Mutating a nanobody against an AraC effector-binding domain protein

The target is an AraC effector-binding domain-containing protein from Paenibacillus albidus, possibly a single domain of it: MNTEIVHKGEFTLCGISTRTTNAEEMSGKGRLSQLWQDYFSSSLASRVADPSSQLIYALYTDYESDASGAYTVIVGQDVAAEEVNPADGYQYAKVPEGKYMVFTVPAGPVYEKVAQTWGEIWAYFQNAAEVRTYIGDYECYDSRNADPAEIKIYIGIQ

The starting binder is a 116-residue nanobody: QVQLQESGGGLVQPGGSLRLSCAASGDTSGNLIEGWYRQSPGKQRELVATIAVGGYTFHVYSVKGRFTISRENAKNAWYLQMNSLKPEDTGVYYCHAGDLGFRQSWGQGTQVTVSS

Structure prediction before any mutation:
Amino acid sequence: MNTEIVHKGEFTLCGISTRTTNAEEMSGKGRLSQLWQDYFSSSLASRVADPSSQLIYALYTDYESDASGAYTVIVGQDVAAEEVNPADGYQYAKVPEGKYMVFTVPAGPVYEKVAQTWGEIWAYFQNAAEVRTYIGDYECYDSRNADPAEIKIYIGIQ
Amino acid sequence: QVQLQESGGGLVQPGGSLRLSCAASGDTSGNLIEGWYRQSPGKQRELVATIAVGGYTFHVYSVKGRFTISRENAKNAWYLQMNSLKPEDTGVYYCHAGDLGFRQSWGQGTQVTVSS
């Protein structure tokens, strides 16, 4: 598993959101599949000049506590601050500035490899010296220059 | 962009079962969602079930417990197992995929008819 630690500045997402728990997602009461479907059914693609050159983000935020509690997921695209338009009906959120541990998702079927990487992340932090902040974690799906696309998971740490 | 082709539709009696298959040409490893929609006569196309990035599945309430979406990576295909079919399930079933480039692909549809 390839990792590194980086500092990232704050940026703004425009997307579709839902609130859920890991327990609900594992029990068949989950909302994340519908969230992704709602994203693809939305007109958010019309807000970028070239769909093949965009980044898709999934931000995990508003944690009630840690991974065991409720959290909000926003699936969307980054936008400049002057492009924020709350009347358009989409959700806007800030991805926090901070230190992140970055986990690179291996090549292969995205739905399978992203899930596997989260499992490895959870195992890593069971005994890690690094401490998760739970102020914001995110997945970045980068299809701009790569086939296969490059996918990274950013975990906020102290 | 992938091309999608459904198979497995047909005529079946109420209470019967069918398994729909969606075969994809091209690379599906970048798909973020894969799913099934249906369209009954005179109605709009509606979602039936999806598999999303992370492995999460969703089934609409009217089919939950009766239909199951699944995927087979080795065959580049996904399926809809339909059990306990009702006349209300009659329609044209379409497979669907959406990928990292915001490209969406649809199959041509397969007819499912549930009647005695």

Residues are numbered sequentially along each chain, without an antibody numbering scheme. At the outset, the binder's CDR1 and CDR2 loops cover a target helix bearing Ser33, Trp36, Gln37 and Phe40, along with nearby Val110, Tyr111 and Tyr141. CDR3 reaches the target's Tyr39 and Ile56. All structures and binding outcomes here are computed rather than measured. Each variant is built on, and compared with, the best design so far, called the incumbent.

1. Is this binder improved by A52D+G98A? Prediction: It appears not; modelled binding worsens greatly. The binder's Ala52 rests against target Ser33 and Trp36, while its Gly98 grazes target Phe40. The variant cannot be placed reliably on the target. Burying a charge beside tryptophan is a plausible cost, but the two mutations are not separated.

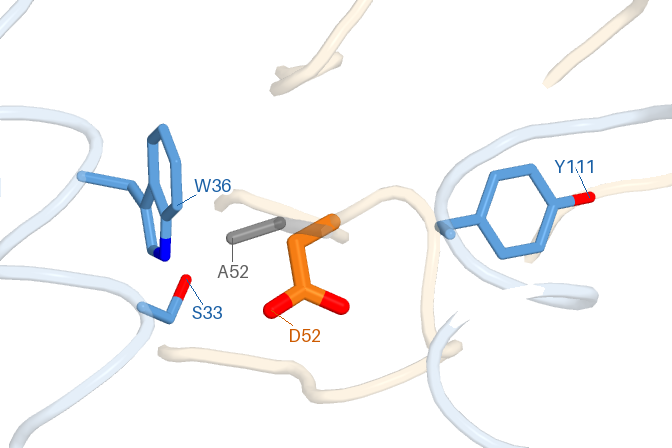
A52D near target Ser33, Trp36 and Tyr111, overlaid on the incumbent's pose, with the old side chain gray, the new one orange and target residues blue. Each close-up shows one of several predicted models, with close polar atoms joined by dashes; only those that persist from model to model count as bonds in the text.

2. Which direction does affinity move with V53L+F102L? Prediction: Downward, so the incumbent stays. In CDR2, Val53 nestles among target Trp36, Val110, Tyr111, Val114 and Tyr141. In CDR3, Phe102 lies against target Tyr39, Ala45, Pro51, Gln54 and Ile56. No dependable pose emerges for the variant. Both positions remain hydrophobic, which suggests a problem of shape.

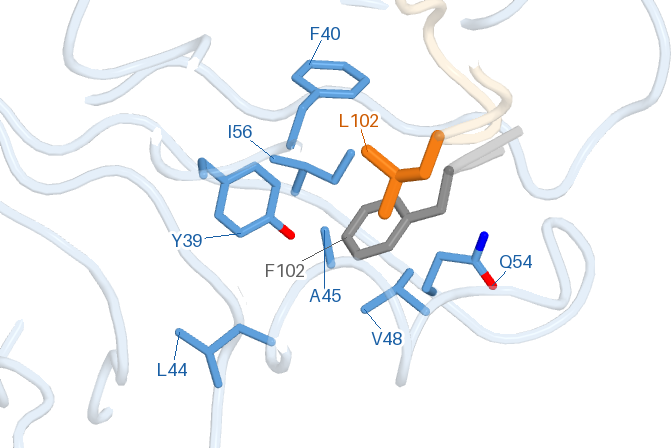
F102L with target Tyr39, Phe40, Ala45, Val48 and Ile56.

3. Does F102L alone make this binder stickier? Prediction: Yes, it is modelled as stickier and becomes the incumbent. Leu102 keeps target Tyr39, Ala45 and Ile56, and trades Pro51 and Gln54 for Phe40 and Val48. Leucine may fit this greasy patch better than a flat ring, even though the binder's Thr50 loses its hydrogen bond to target Ser33. The result also points to V53L as the liability in the previous variant.

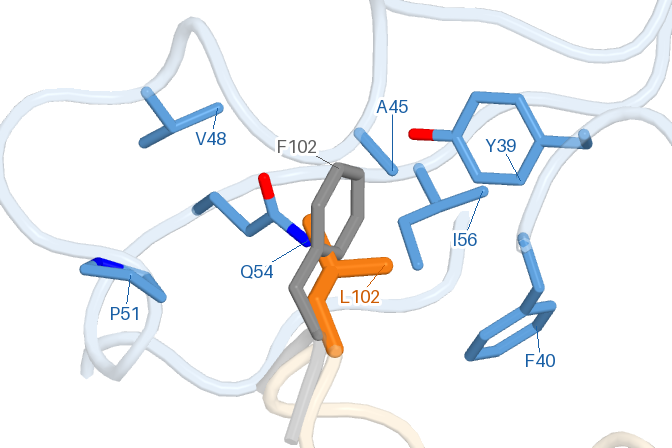
F102L with target Tyr39, Phe40, Val48, Pro51, Gln54 and Ile56.

4. Is the effect of F58W+H59F on affinity positive, negative, or null? Prediction: Positive, and both mutations are carried forward. In CDR2, Trp58 leans on target Gln34 just as phenylalanine does, and position 59 has no steady target contact before or after. The binder's Asn73 stops packing against target Tyr111. These contacts do not explain the gain, and neither mutation can take sole credit.

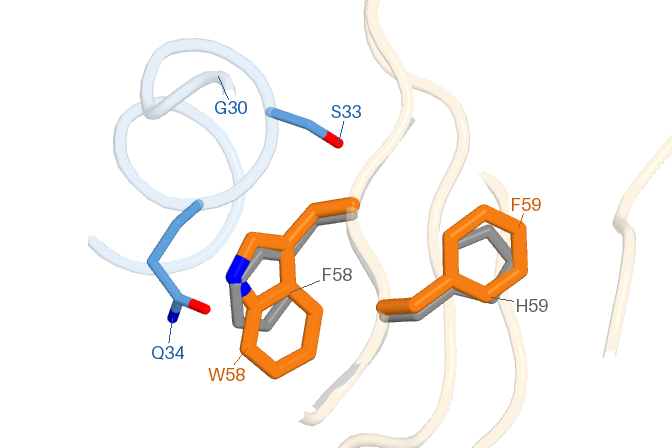
F58W+H59F with target Gly30, Ser33 and Gln34.

5. Would one anticipate the I33S+L102V variant to bind less well than the incumbent? Prediction: Yes, much weaker binding is anticipated. In CDR1, Ile33 covers target Trp36, Gln37 and Phe40, while the binder's Leu102 fills the patch around target Tyr39. The variant's position is uncertain. Both mutations shrink a hydrophobic side chain, and serine adds polarity, so the target helix is probably less well covered.

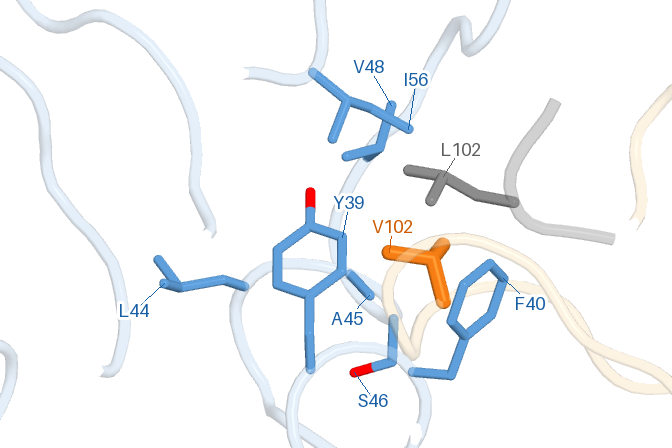
L102V overlaid on the incumbent's pose, with target Tyr39, Phe40, Val48 and Ile56.

6. True or false: with G55W, the binder no longer binds as well as the incumbent. Prediction: True, it is expected to bind less well. In CDR2, Gly55 only brushes target Tyr111. Trp55 hydrogen-bonds to that residue's backbone and lies against target Tyr111, Glu112 and Ala115. The added contacts do not account for the loss, though giving up glycine's flexibility may carry a cost they fail to repay.

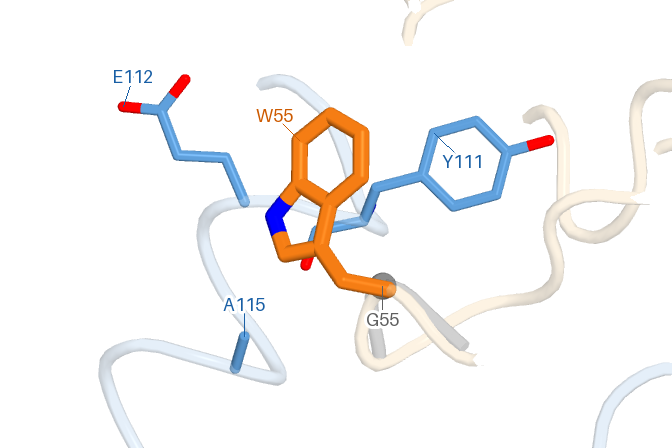
G55W with target Tyr111, Glu112 and Ala115.

7. Is this binder improved by V53A+T57I? Prediction: It appears not; computed binding worsens sharply. The binder's Ala53 still meets target Trp36 and Tyr141 but loses valine's contacts with Val110 and Val114. Its residue 57 skims target Ser33 either way. An underfilled hydrophobic pocket is the likelier cause, although V53A is not tested alone.

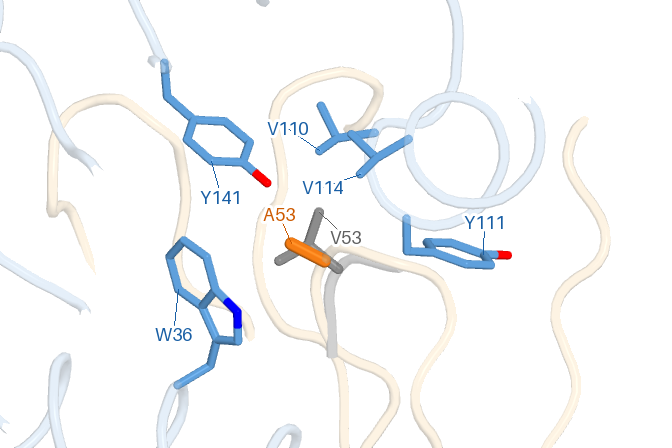
V53A with target Trp36, Val110, Tyr111, Val114 and Tyr141.

8. Which direction does affinity move with L32N+G98S? Prediction: Steeply downward. The binder's Leu32, in CDR1, sits among target Trp36, Phe40, Val110 and Tyr141, and its Gly98 is at the edge of target Phe40. The variant finds no convincing pose. An amide probably suits this nonpolar cluster poorly, and serine may add crowding at position 98.

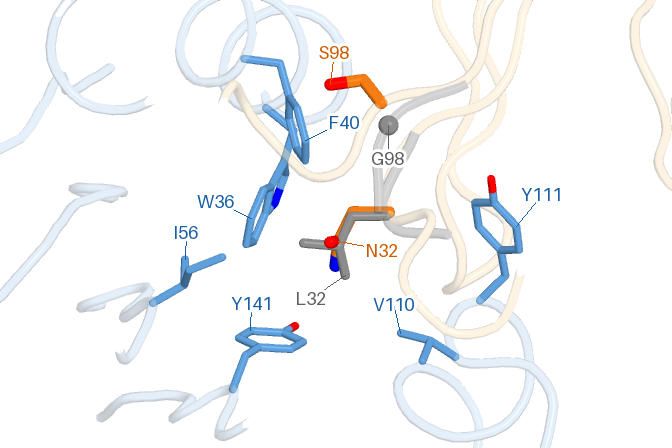
L32N+G98S overlaid on the incumbent's pose, with target Trp36, Phe40, Val110 and Tyr141.

9. Does I33L+L102I make this binder stickier? Prediction: No, it is modelled as far less sticky. The incumbent's Ile33 and Leu102 both press against target Phe40, whereas the variant has no reliable placement. These swaps preserve size and hydrophobicity, so the location of the side-chain branch seems to matter at one or both positions.

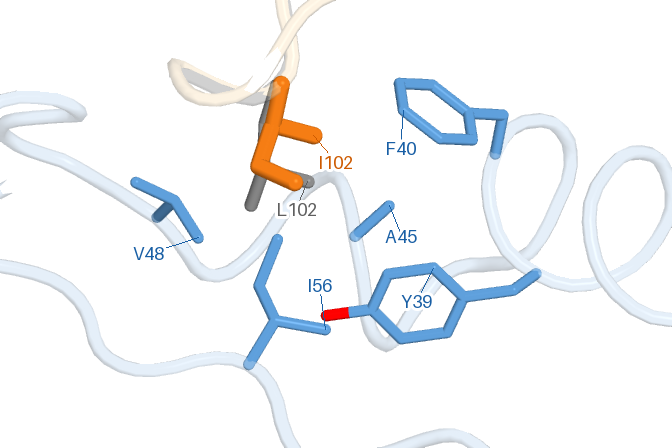
L102I with target Tyr39, Phe40, Ala45, Val48 and Ile56.

10. Is the effect of L32F+G101Y on affinity positive, negative, or null? Prediction: Strongly negative. One ring replaces the binder's Leu32 beside target Trp36 and Phe40. Another replaces Gly101 in CDR3, which scarcely reaches target Pro51. With no trustworthy pose to inspect, crowding at position 32 and distortion of CDR3 both remain possible.

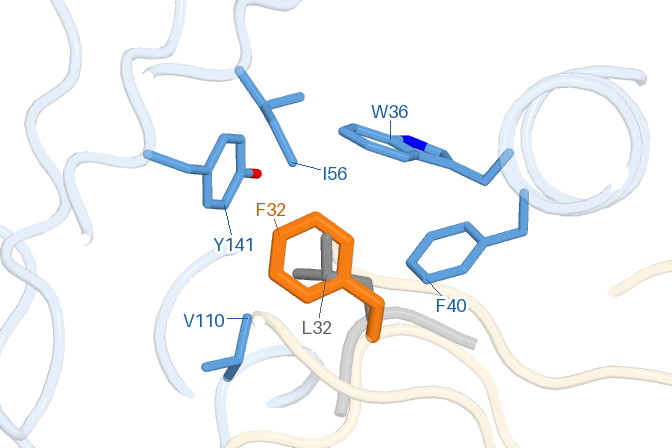
L32F with target Trp36, Phe40, Ile56, Val110 and Tyr141.

11. Would one anticipate the A52V variant to bind less well than the incumbent? Prediction: Yes, weaker binding is anticipated. Val52 keeps alanine's contacts with target Ser33 and Trp36. However, the binder's Ile33 and Tyr37 stop packing against target Gln37, and its Thr50 loses a backbone hydrogen bond to target Ser33. The extra bulk may prop the binder away from the helix, which also fits the poor showing of the Asp52 variant.

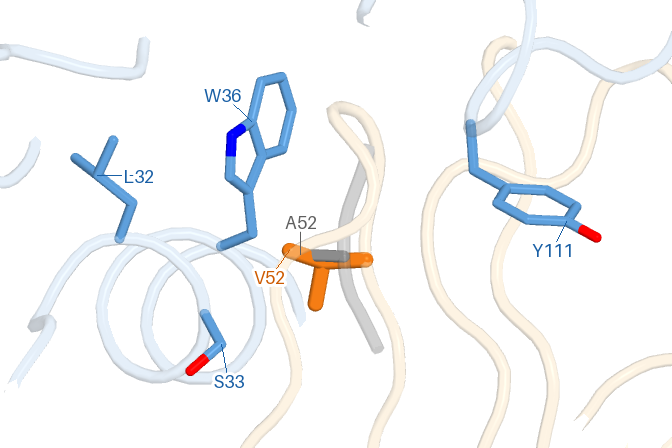
A52V with target Leu32, Ser33, Trp36 and Tyr111.

12. True or false: with N31S, the binder no longer binds as well as the incumbent. Prediction: True, computed binding is weaker. Asparagine and serine at this CDR1 position both make only glancing contact with target Val110 and Tyr111. Elsewhere, the binder's Leu102 loses its packing against target Phe40. The local contacts leave the result unexplained, though an effect on loop shape is possible.

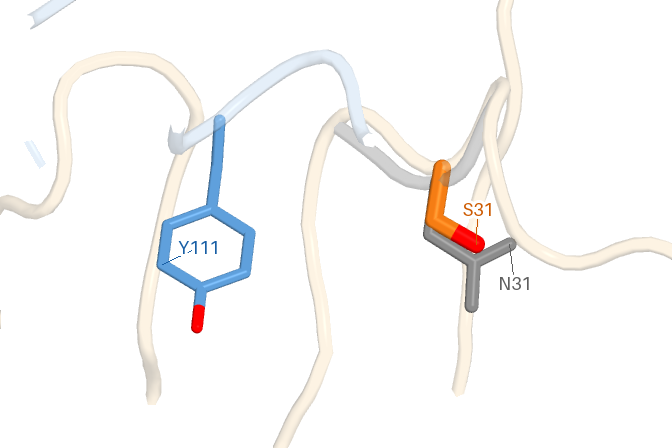
N31S with target Tyr111.

13. Is this binder improved by L32Y? Prediction: It appears not; expected binding falls a long way. The binder's Leu32 fits against target Trp36, Phe40, Val110 and Tyr141, but with tyrosine no well-defined complex is predicted. This time position 32 alone is responsible. Together with the asparagine and phenylalanine variants, this suggests a space suited to a medium-sized aliphatic side chain.

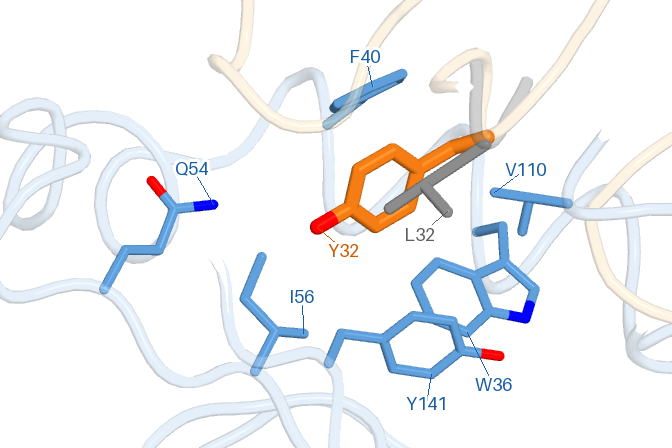
L32Y with target Trp36, Phe40, Val110 and Tyr141.

14. Which direction does affinity move with N31R? Prediction: Downward. Arg31 packs against target Tyr111, which asparagine only grazes, but the backbone-to-backbone hydrogen bond between binder Ser29 and target Val110 disappears. Since both a smaller and a larger replacement fare worse, Asn31 may help hold CDR1 in a useful shape.

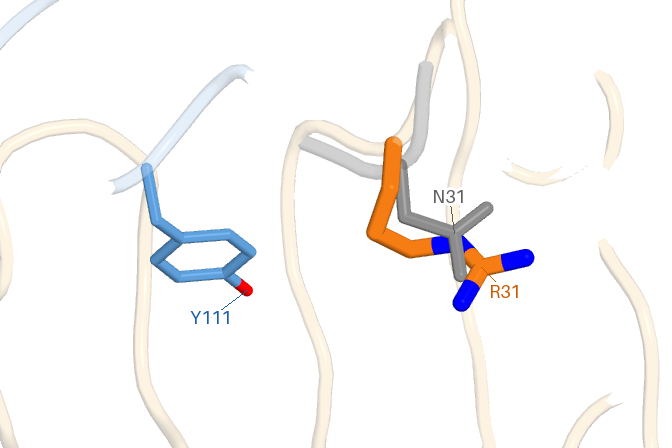
N31R with target Tyr111.

15. Does H96N make this binder stickier? Prediction: Yes, it is modelled as stickier and becomes the incumbent. At the base of CDR3, His96 hardly reaches target Gln37, whereas Asn96 hydrogen-bonds to it. The binder's Thr50 gains packing against that glutamine as its Tyr37 loses it, and its Leu100 adds a backbone hydrogen bond to target Ser143. Amides can both donate and accept hydrogen bonds, which probably makes asparagine a good partner here.

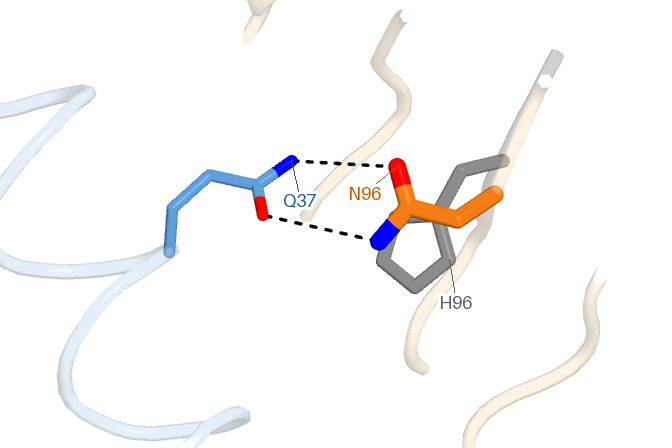
H96N with target Gln37.

16. Is the effect of G55W+W58K on affinity positive, negative, or null? Prediction: Positive, and both mutations are kept. Where Gly55 merely brushes target Tyr111, Trp55 settles among target Asn22, Glu25, Met26, Tyr60, Trp118 and Trp122 and hydrogen-bonds to Tyr71. Lys58 makes no steady target contact, giving up tryptophan's hydrogen bonds to target Ser33 and Gln34. The binder's Val53 gains a backbone hydrogen bond to target Trp36, while its Tyr56 leaves target Leu32 and Ser33. Burial in an aromatic pocket plausibly repays Trp55 better than its different placement in variant 6. Removing bulky Trp58 may permit this, but H96N is also present now and W58K is never tested alone.

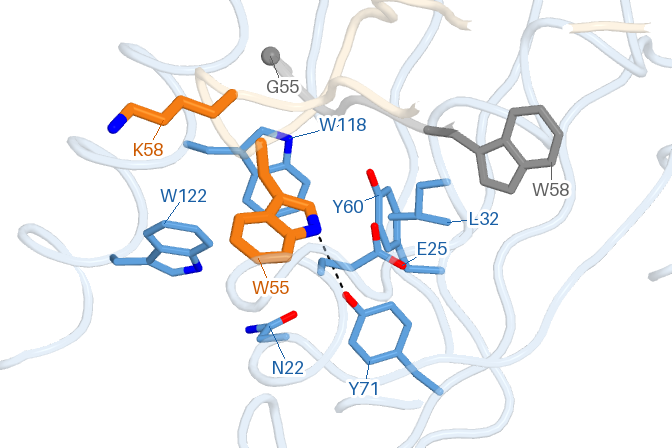
G55W+W58K, with the previous binder overlaid on the new pose, among target Asn22, Glu25, Tyr60, Tyr71, Trp118 and Trp122.

The best design overall is variant 16, which carries G55W+F58K+H59F+H96N+F102L relative to the start. It is predicted to bind far better than the starting nanobody, with a confidently modelled interface.

Its sequence is: QVQLQESGGGLVQPGGSLRLSCAASGDTSGNLIEGWYRQSPGKQRELVATIAVGWYTKFVYSVKGRFTISRENAKNAWYLQMNSLKPEDTGVYYCNAGDLGLRQSWGQGTQVTVSS

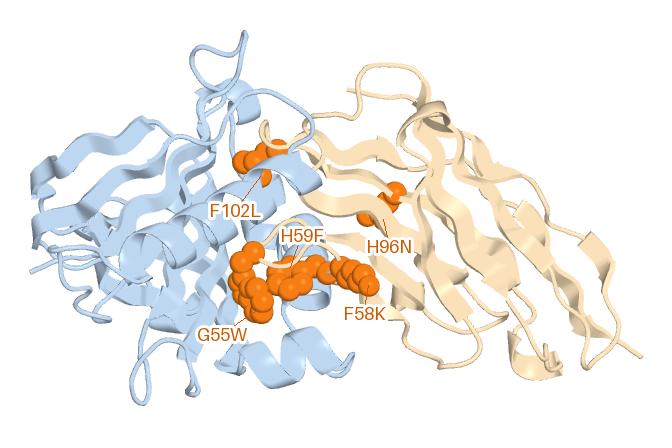
The whole final complex, with the target pale blue, the binder pale orange and side chains that differ from the start as orange spheres.

For this target, the predictions favor closely fitted aliphatic side chains over the surface formed by its Trp36, Tyr39, Phe40 and Tyr141. The binder supplies these through Leu32, Ile33, Val53 and Leu102, with a small Ala52 against the helix. Around that core, they favor Asn96 as a hydrogen-bond partner for target Gln37, and retention of the binder's Asn31 and of its Ser29 backbone bond to target Val110. Tryptophan at binder position 55 is favored when it reaches the pocket by target Trp118 and Trp122, as seen alongside Lys58 and Asn96 in the binder.

The predictions argue against tyrosine at binder position 32, extra bulk at 52 and leucine at 53. On the less direct evidence of paired mutations, they also discourage shrinking the core side chains, moving their branch points or making them polar. An added contact is not enough by itself, since extra packing against target Tyr111 accompanies weaker predicted binding in variants 6 and 14.